# Side-chain recognition between a nanobody and a UPF0235 protein

The target was the UPF0235 protein ENQ61_08520 from Chloroflexota, or possibly one domain of it. Its binding site consisted mainly of loops and a helical surface, mixing nonpolar and charged side chains.

Target sequence: MPPNRQFKITDARSGAAITVRVVPQSMRTEVAGLQEGLLKIRLVAPAVDLPDANQELVQFLASKLHIEAEAIEIVAGTNGRDKIVSIEGMTTAQVEQILLADAVE

Starting nanobody (VHH, 118 residues): QLQLVESGGGLVQAGGSLRLSCTASGSTYSMGWFRQGPGKEREFVASIQISLDILYYADSVKGRFTISRDNAKNTLYLQMNSLKSEDTAVYYCAAGTAVYGPNDKPHWGKGTRVTVSS

Computed backbone of the complex, before any changes:
Amino acid sequence: MPPNRQFKITDARSGAAITVRVVPQSMRTEVAGLQEGLLKIRLVAPAVDLPDANQELVQFLASKLHIEAEAIEIVAGTNGRDKIVSIEGMTTAQVEQILLADAVE
Amino acid sequence: QLQLVESGGGLVQAGGSLRLSCTASGSTYSMGWFRQGPGKEREFVASIQISLDILYYADSVKGRFTISRDNAKNTLYLQMNSLKSEDTAVYYCAAGTAVYGPNDKPHWGKGTRVTVSS
């Protein structure tokens, strides 16, 4: 893991990759802090393995990061609780700063 | 406190239709329908993530049930078509609020009974 990261995030060729832990059946779509070094994200989706759950995650991240949804891709763990998400056009520092800002507040 | 009032349940023949309504007394982040059949655990039917406009359906109701919302009336609908005897259940409205707290759990309505006769 890179030093000085609060959750699992790595540099990628044209952006960043993060590992998120999805909590389904939630009442809000939101960043919910850290769990076991992973960024926890709540989804309204009833289960983690739904295509629409992945759509909810991607659209939430795009809105939060102020980028287009097509800049975001789930590259591993599509059917799992822990998902690896690729984010184009942003540095790891930018992603970490934005996503952790709500968690600090 | 958020209040949820369901209506529209009743007795219907198999193949028929019913429309359930749930009116919320305040703002919601998500709304959904769950049901509990005789001798069964409560199960998910359909829901909406309101801000992203994402709709979820249980496999058992896809193509037969349609969830929708009238934002002006704070009312969630469940249009149930091609009803089957296994759809017989008490249907519960559930909602999440805009305010999040340490004990943020779904708010539940009292339920409305749907009986599908053959």

Numbering is sequential along each chain and follows no antibody scheme. Every structure and outcome described here came from computation, and none from experiment.

In the starting complex, one target loop presented Met27, Arg28 and Thr29, another presented Val44, Ala45, Pro46 and Leu50, and the helical surface supplied Asp52, Gln55 and Glu56. Each candidate carried a mutation in the binder and was compared with the reference, the best design up to that point.

## 1. p.Leu52His

Against the starting reference, p.Leu52His was predicted to be far worse. The leucine had rested against target Glu56, whereas the histidine candidate could not be placed reliably. A rigid, polar ring may have been a poor substitute for aliphatic packing.

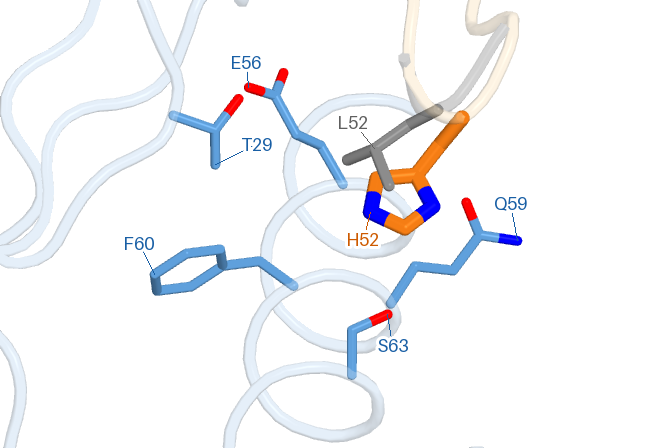
The p.Leu52His site, with the old side chain in gray, the new in orange, and target residues including Thr29, Glu56 and Gln59 in blue. Here and below, any dashes link polar atoms that lie close in one sampled model; the text goes by what most predictions agree on, which may be fewer bonds.

## 2. p.Ser30Asp

Under p.Ser30Asp, the predicted interface became weaker. The serine had touched target Val44, and no dependable pose emerged with aspartate. The cost of stripping water from a carboxylate beside a nonpolar residue offered a plausible explanation.

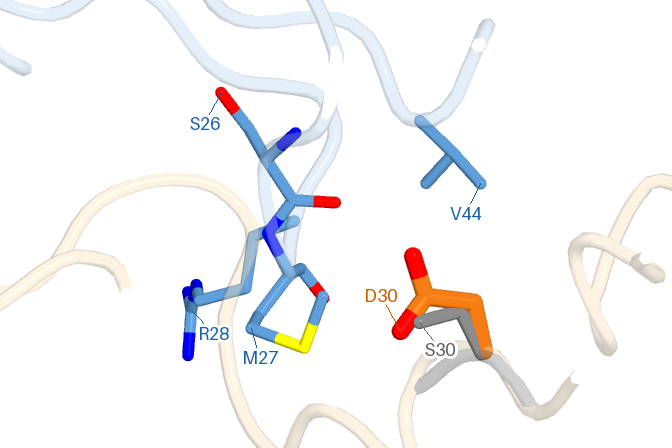
The p.Ser30Asp candidate laid onto the reference pose, with target Met27, Arg28 and Val44.

## 3. p.Val99Thr

When p.Val99Thr was modeled, the stability of the complex was essentially unaffected. Valine had only grazed target Arg28. Threonine formed a backbone hydrogen bond to it, but binder Ala98 lost its own, suggesting an even exchange. The reference kept valine.

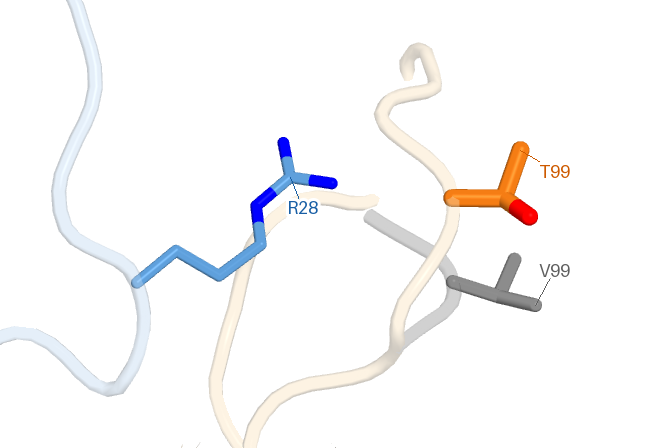
The p.Val99Thr site beside target Arg28.

## 4. p.Tyr56Asn

Under p.Tyr56Asn, predicted affinity fell steeply. The tyrosine had nestled among target Val44, Ala45, Pro46, Leu50 and Asp52, hydrogen-bonding to the Asp52 backbone and to target Glu56. Asparagine gave no reliable complex and was probably too short to serve both loop and helix.

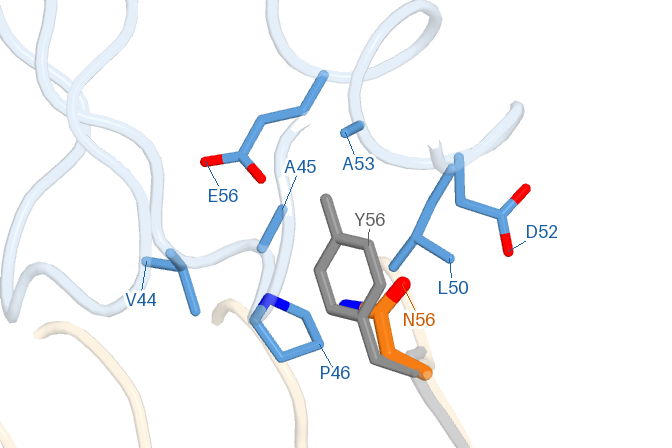
The p.Tyr56Asn candidate laid onto the reference pose, with target Val44, Pro46, Asp52 and Glu56.

## 5. p.Tyr56Gln

In this binder, p.Tyr56Gln greatly reduced predicted binding. The tyrosine's packing and hydrogen bonds again gave way to an uncertain pose. Glutamine reaches farther than asparagine, but its amide apparently could not replace a broad aromatic surface tipped with a hydroxyl.

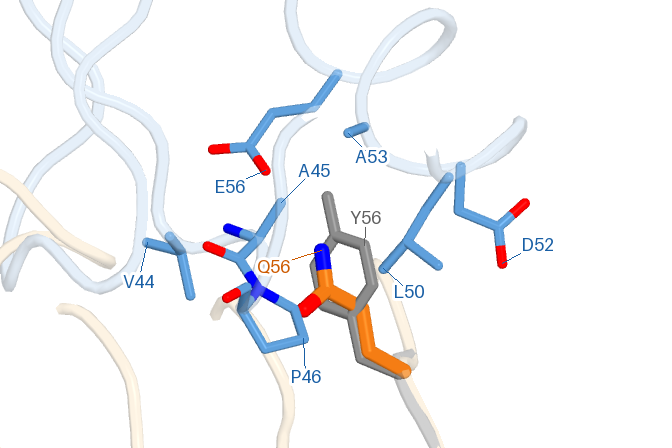
The p.Tyr56Gln candidate laid onto the reference pose, with target Val44, Leu50, Asp52 and Glu56.

## 6. p.Ile54Arg

Compared with the reference, p.Ile54Arg was computed to be much worse. Isoleucine had lain against Gln55 and Glu56 on the target helix, and the arginine candidate found no convincing orientation. Nearby acidic groups seemingly did not compensate for the loss of compact hydrophobic packing.

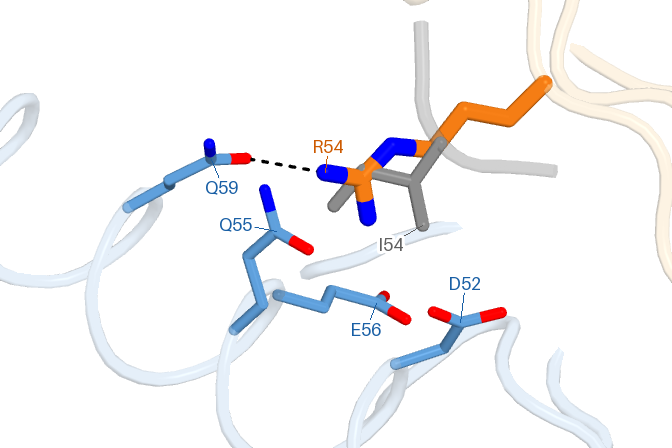
The p.Ile54Arg site with target Asp52, Gln55, Glu56 and Gln59.

## 7. p.Gly96Ile

Under p.Gly96Ile, the modeled interface became far weaker. Glycine had just brushed target Met27, and isoleucine left the binding geometry unresolved. A branched side chain may have crowded this spot or distorted the binder's loop.

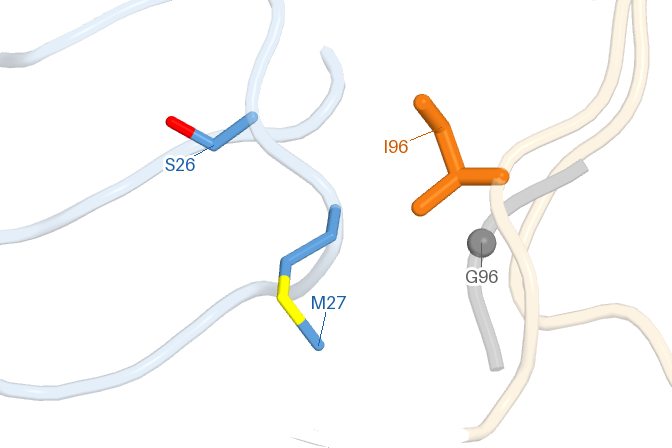
The p.Gly96Ile site with target Ser26 and Met27.

## 8. p.Gln49Lys

When p.Gln49Lys was modeled, the complex was strongly destabilized. Glutamine had hydrogen-bonded to target Thr29 and leaned on target Val44. Lysine yielded no trustworthy pose, perhaps because its charge was difficult to bury beside the valine.

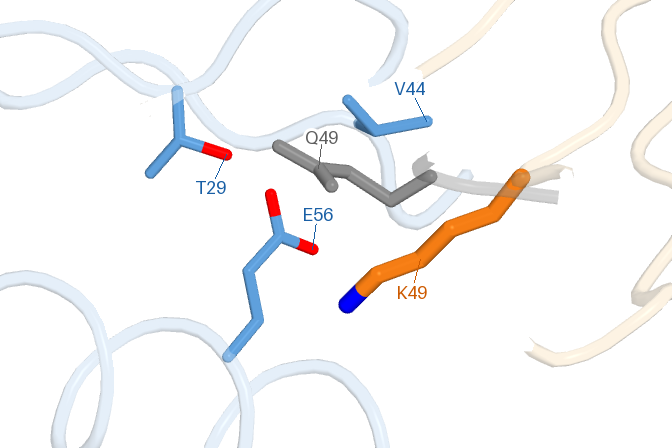
The p.Gln49Lys site with target Thr29, Val44 and Glu56.

## 9. p.Tyr100Arg

Under p.Tyr100Arg, predicted affinity moved upward, and this candidate became the reference. Tyrosine had lain against target Arg28, whereas arginine formed a salt bridge with target Asp102 and touched target Val104. The benefit could have come from removing an awkwardly placed ring, so the new contacts were not necessarily its cause.

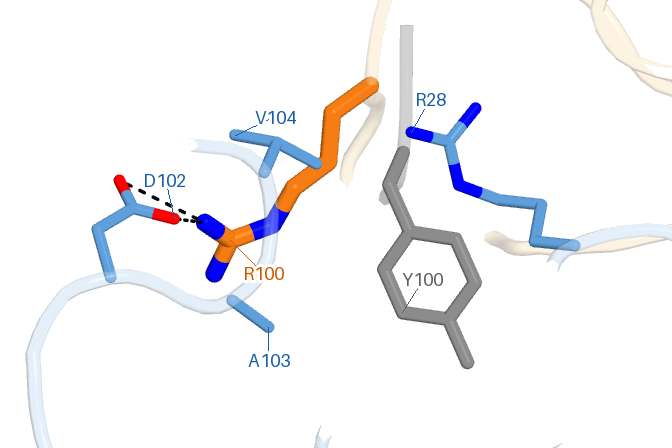
The p.Tyr100Arg site, with the earlier binder laid onto the new pose near target Arg28, Asp102 and Val104.

## 10. p.Gln49Gly

In this binder, p.Gln49Gly sharply reduced expected binding. It removed the side chain that had met target Thr29 and Val44, and no credible pose remained. Glycine probably left a gap where the interface needed bulk.

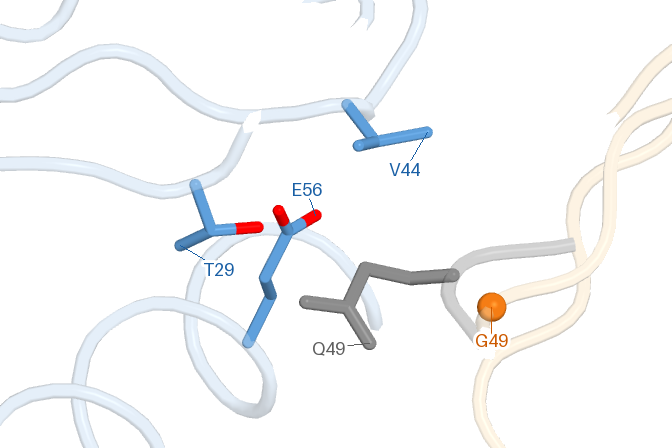
The p.Gln49Gly candidate laid onto the reference pose, with target Thr29, Val44 and Glu56.

## 11. p.Thr97Ala

Against the reference, p.Thr97Ala was predicted to be better, and it was carried forward with p.Tyr100Arg. Threonine and alanine both hydrogen-bonded to target Arg28 through the binder's backbone, so the contacts did not explain the gain.

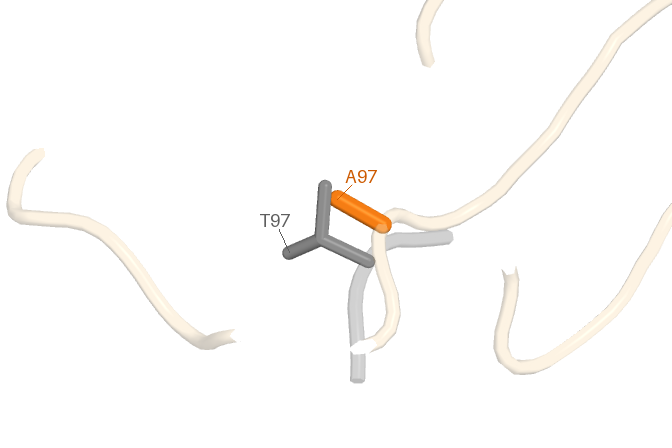
The p.Thr97Ala site, with no target residue near enough to be drawn.

## 12. p.Pro106Gly

Under p.Pro106Gly, the computed interface became much weaker. The proline ring had sat against target Met27, while the glycine candidate could not be positioned with confidence. The mutation likely removed a hydrophobic contact and loosened the backbone at the same time.

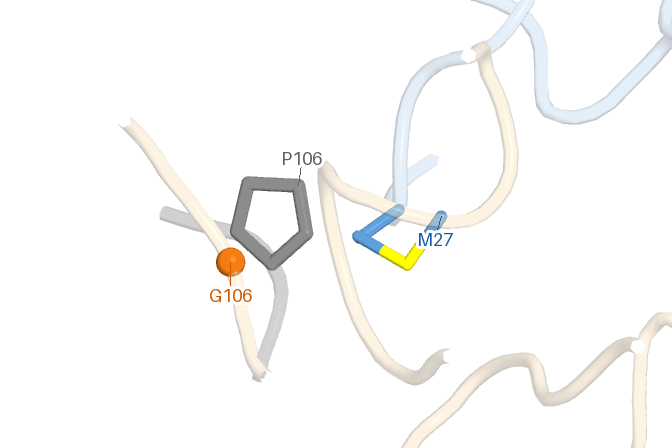
The p.Pro106Gly candidate laid onto the reference pose, with target Met27.

## 13. p.Val99Thr

When p.Val99Thr was modeled in the updated reference, the complex was about as stable as before. A glancing contact with target Arg28 again became a backbone hydrogen bond without evident benefit, and valine was retained.

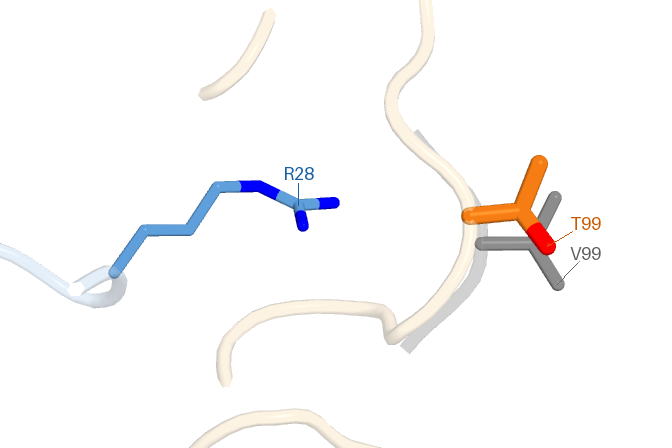
The p.Val99Thr mutation shown with target Arg28.

## 14. p.Gln49Leu

Under p.Gln49Leu, predicted affinity rose, and the mutation joined the reference. Leucine gave up the hydrogen bond to target Thr29, kept the contact with target Val44 and added one with target Glu56. Elsewhere, binder Tyr29 gained a hydrogen bond to Thr29, binder Ser30 and Ala94 met target Met27, and binder Leu52 lost contact with Glu56.

Together with the lysine and glycine results, this suggested that position 49 needed uncharged bulk more than a hydrogen bond of its own.

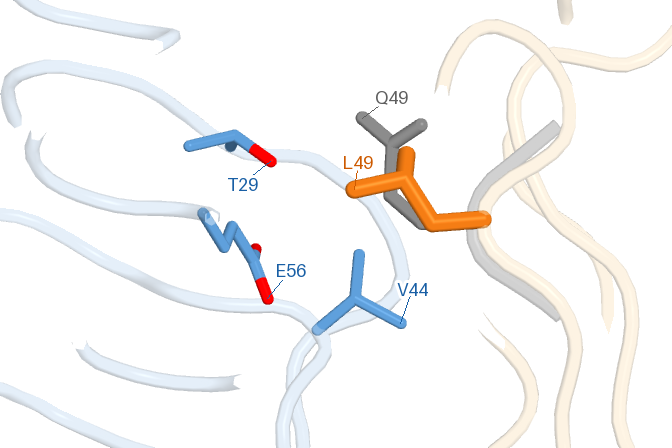
The p.Gln49Leu site with target Thr29, Val44 and Glu56.

## 15. p.Asp53Asn

In this binder, p.Asp53Asn did not appreciably alter predicted binding. Neither residue made a persistent contact with the target, which probably explained why the charge mattered little. Aspartate stayed.

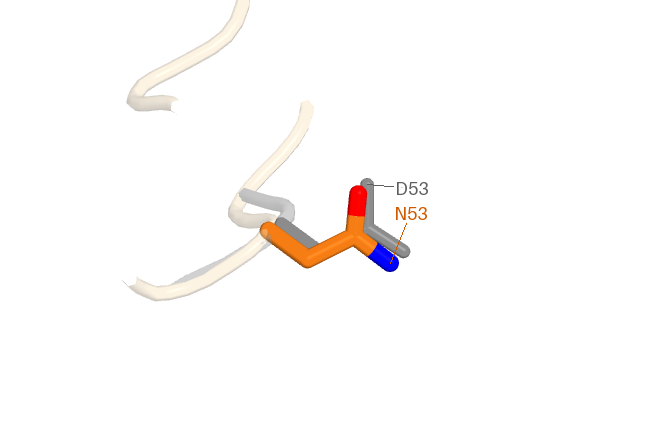
The p.Asp53Asn site, with no target residue within drawing distance.

## 16. p.Ser30Gly

Relative to the reference, p.Ser30Gly was computed to be worse. Serine had touched target Met27 and Val44 and hydrogen-bonded to the Met27 backbone, whereas glycine made only a hydrogen bond between the two backbones.

Binder Tyr29 gained contact with target Val44, and binder Ala98 gained a backbone hydrogen bond to target Arg28, but binder Asp104 lost its salt bridge to that arginine. The losses apparently outweighed the gains, and serine was kept.

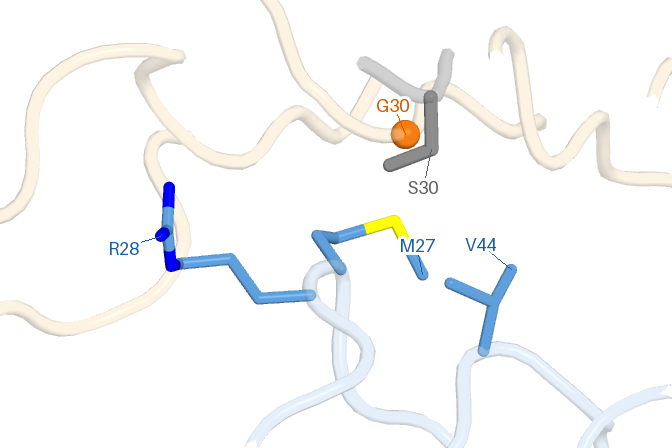
The p.Ser30Gly site with target Met27, Arg28 and Val44.

## 17. p.Arg100Gly

Under p.Arg100Gly, the predicted interface became neither clearly stronger nor weaker, and the reference stood. By this stage, binder Arg100 formed a salt bridge with target Glu30 while lying against the like-charged target Arg28, which glycine scarcely reached.

Binder Asn103 gained hydrogen bonds to target Glu30 and Arg42. Meanwhile, binder Tyr29 lost its bond to the target Thr29 backbone, and binder Asp104 lost its salt bridge to Arg28. These changes may have canceled out, and the arginine itself appeared dispensable.

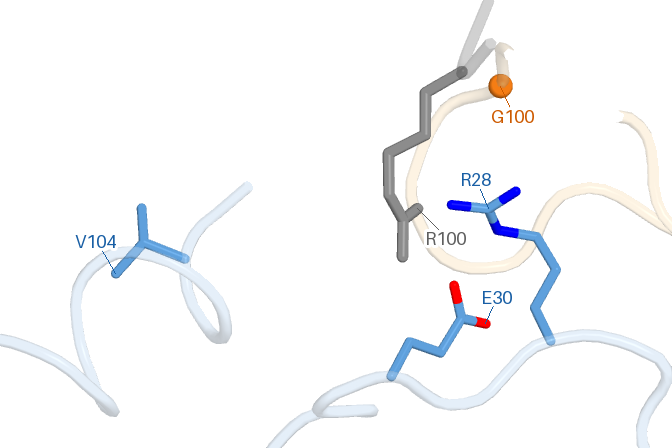
The p.Arg100Gly site with target Arg28, Glu30 and Val104.

## What the predictions favored

The best design overall carried p.Gln49Leu + p.Thr97Ala + p.Tyr100Arg. It was predicted to be far better than the start, and its interface was modeled with confidence.

Final sequence: QLQLVESGGGLVQAGGSLRLSCTASGSTYSMGWFRQGPGKEREFVASILISLDILYYADSVKGRFTISRDNAKNTLYLQMNSLKSEDTAVYYCAAGAAVRGPNDKPHWGKGTRVTVSS

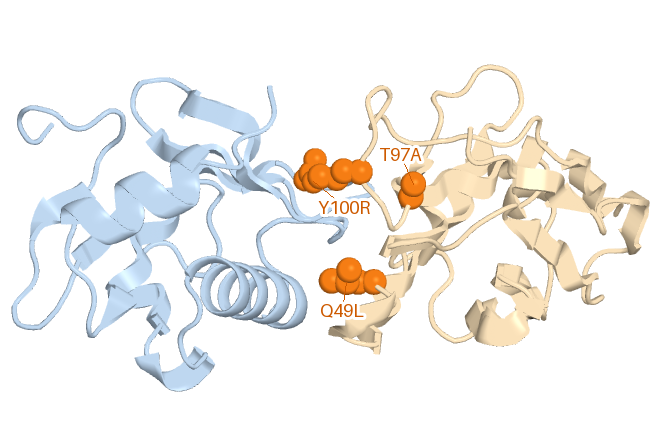
The whole final complex, with the target in pale blue, the binder in pale orange, and side chains differing from the start as orange spheres.

The predictions favored a largely hydrophobic patch spanning the target's Val44 loop and helix. On the binder, this meant tyrosine at 56 for packing and hydrogen bonds, leucine at 49 against target Val44, and aliphatic Leu52 and Ile54 along the helix. Binder Phe44 also covered target Pro46, although it was never varied.

Around target Met27, the preferred binder residues were a small, neutral serine at 30, glycine at 96 and proline at 106. Near target Arg28, alanine was favored over threonine at 97. Arginine was favored over tyrosine at 100, although glycine served about as well in the final background. Binder Tyr29 and Asp104 added polar contacts that were not tested directly, and positions 53 and 99 tolerated conservative mutations.

The changes to avoid, according to the models, were placing a charge in the packed surface (aspartate at 30, lysine at 49 or arginine at 54), exchanging Tyr56 for an amide or Leu52 for histidine, adding bulk at 96, and trimming positions 30, 49 or 106 to glycine.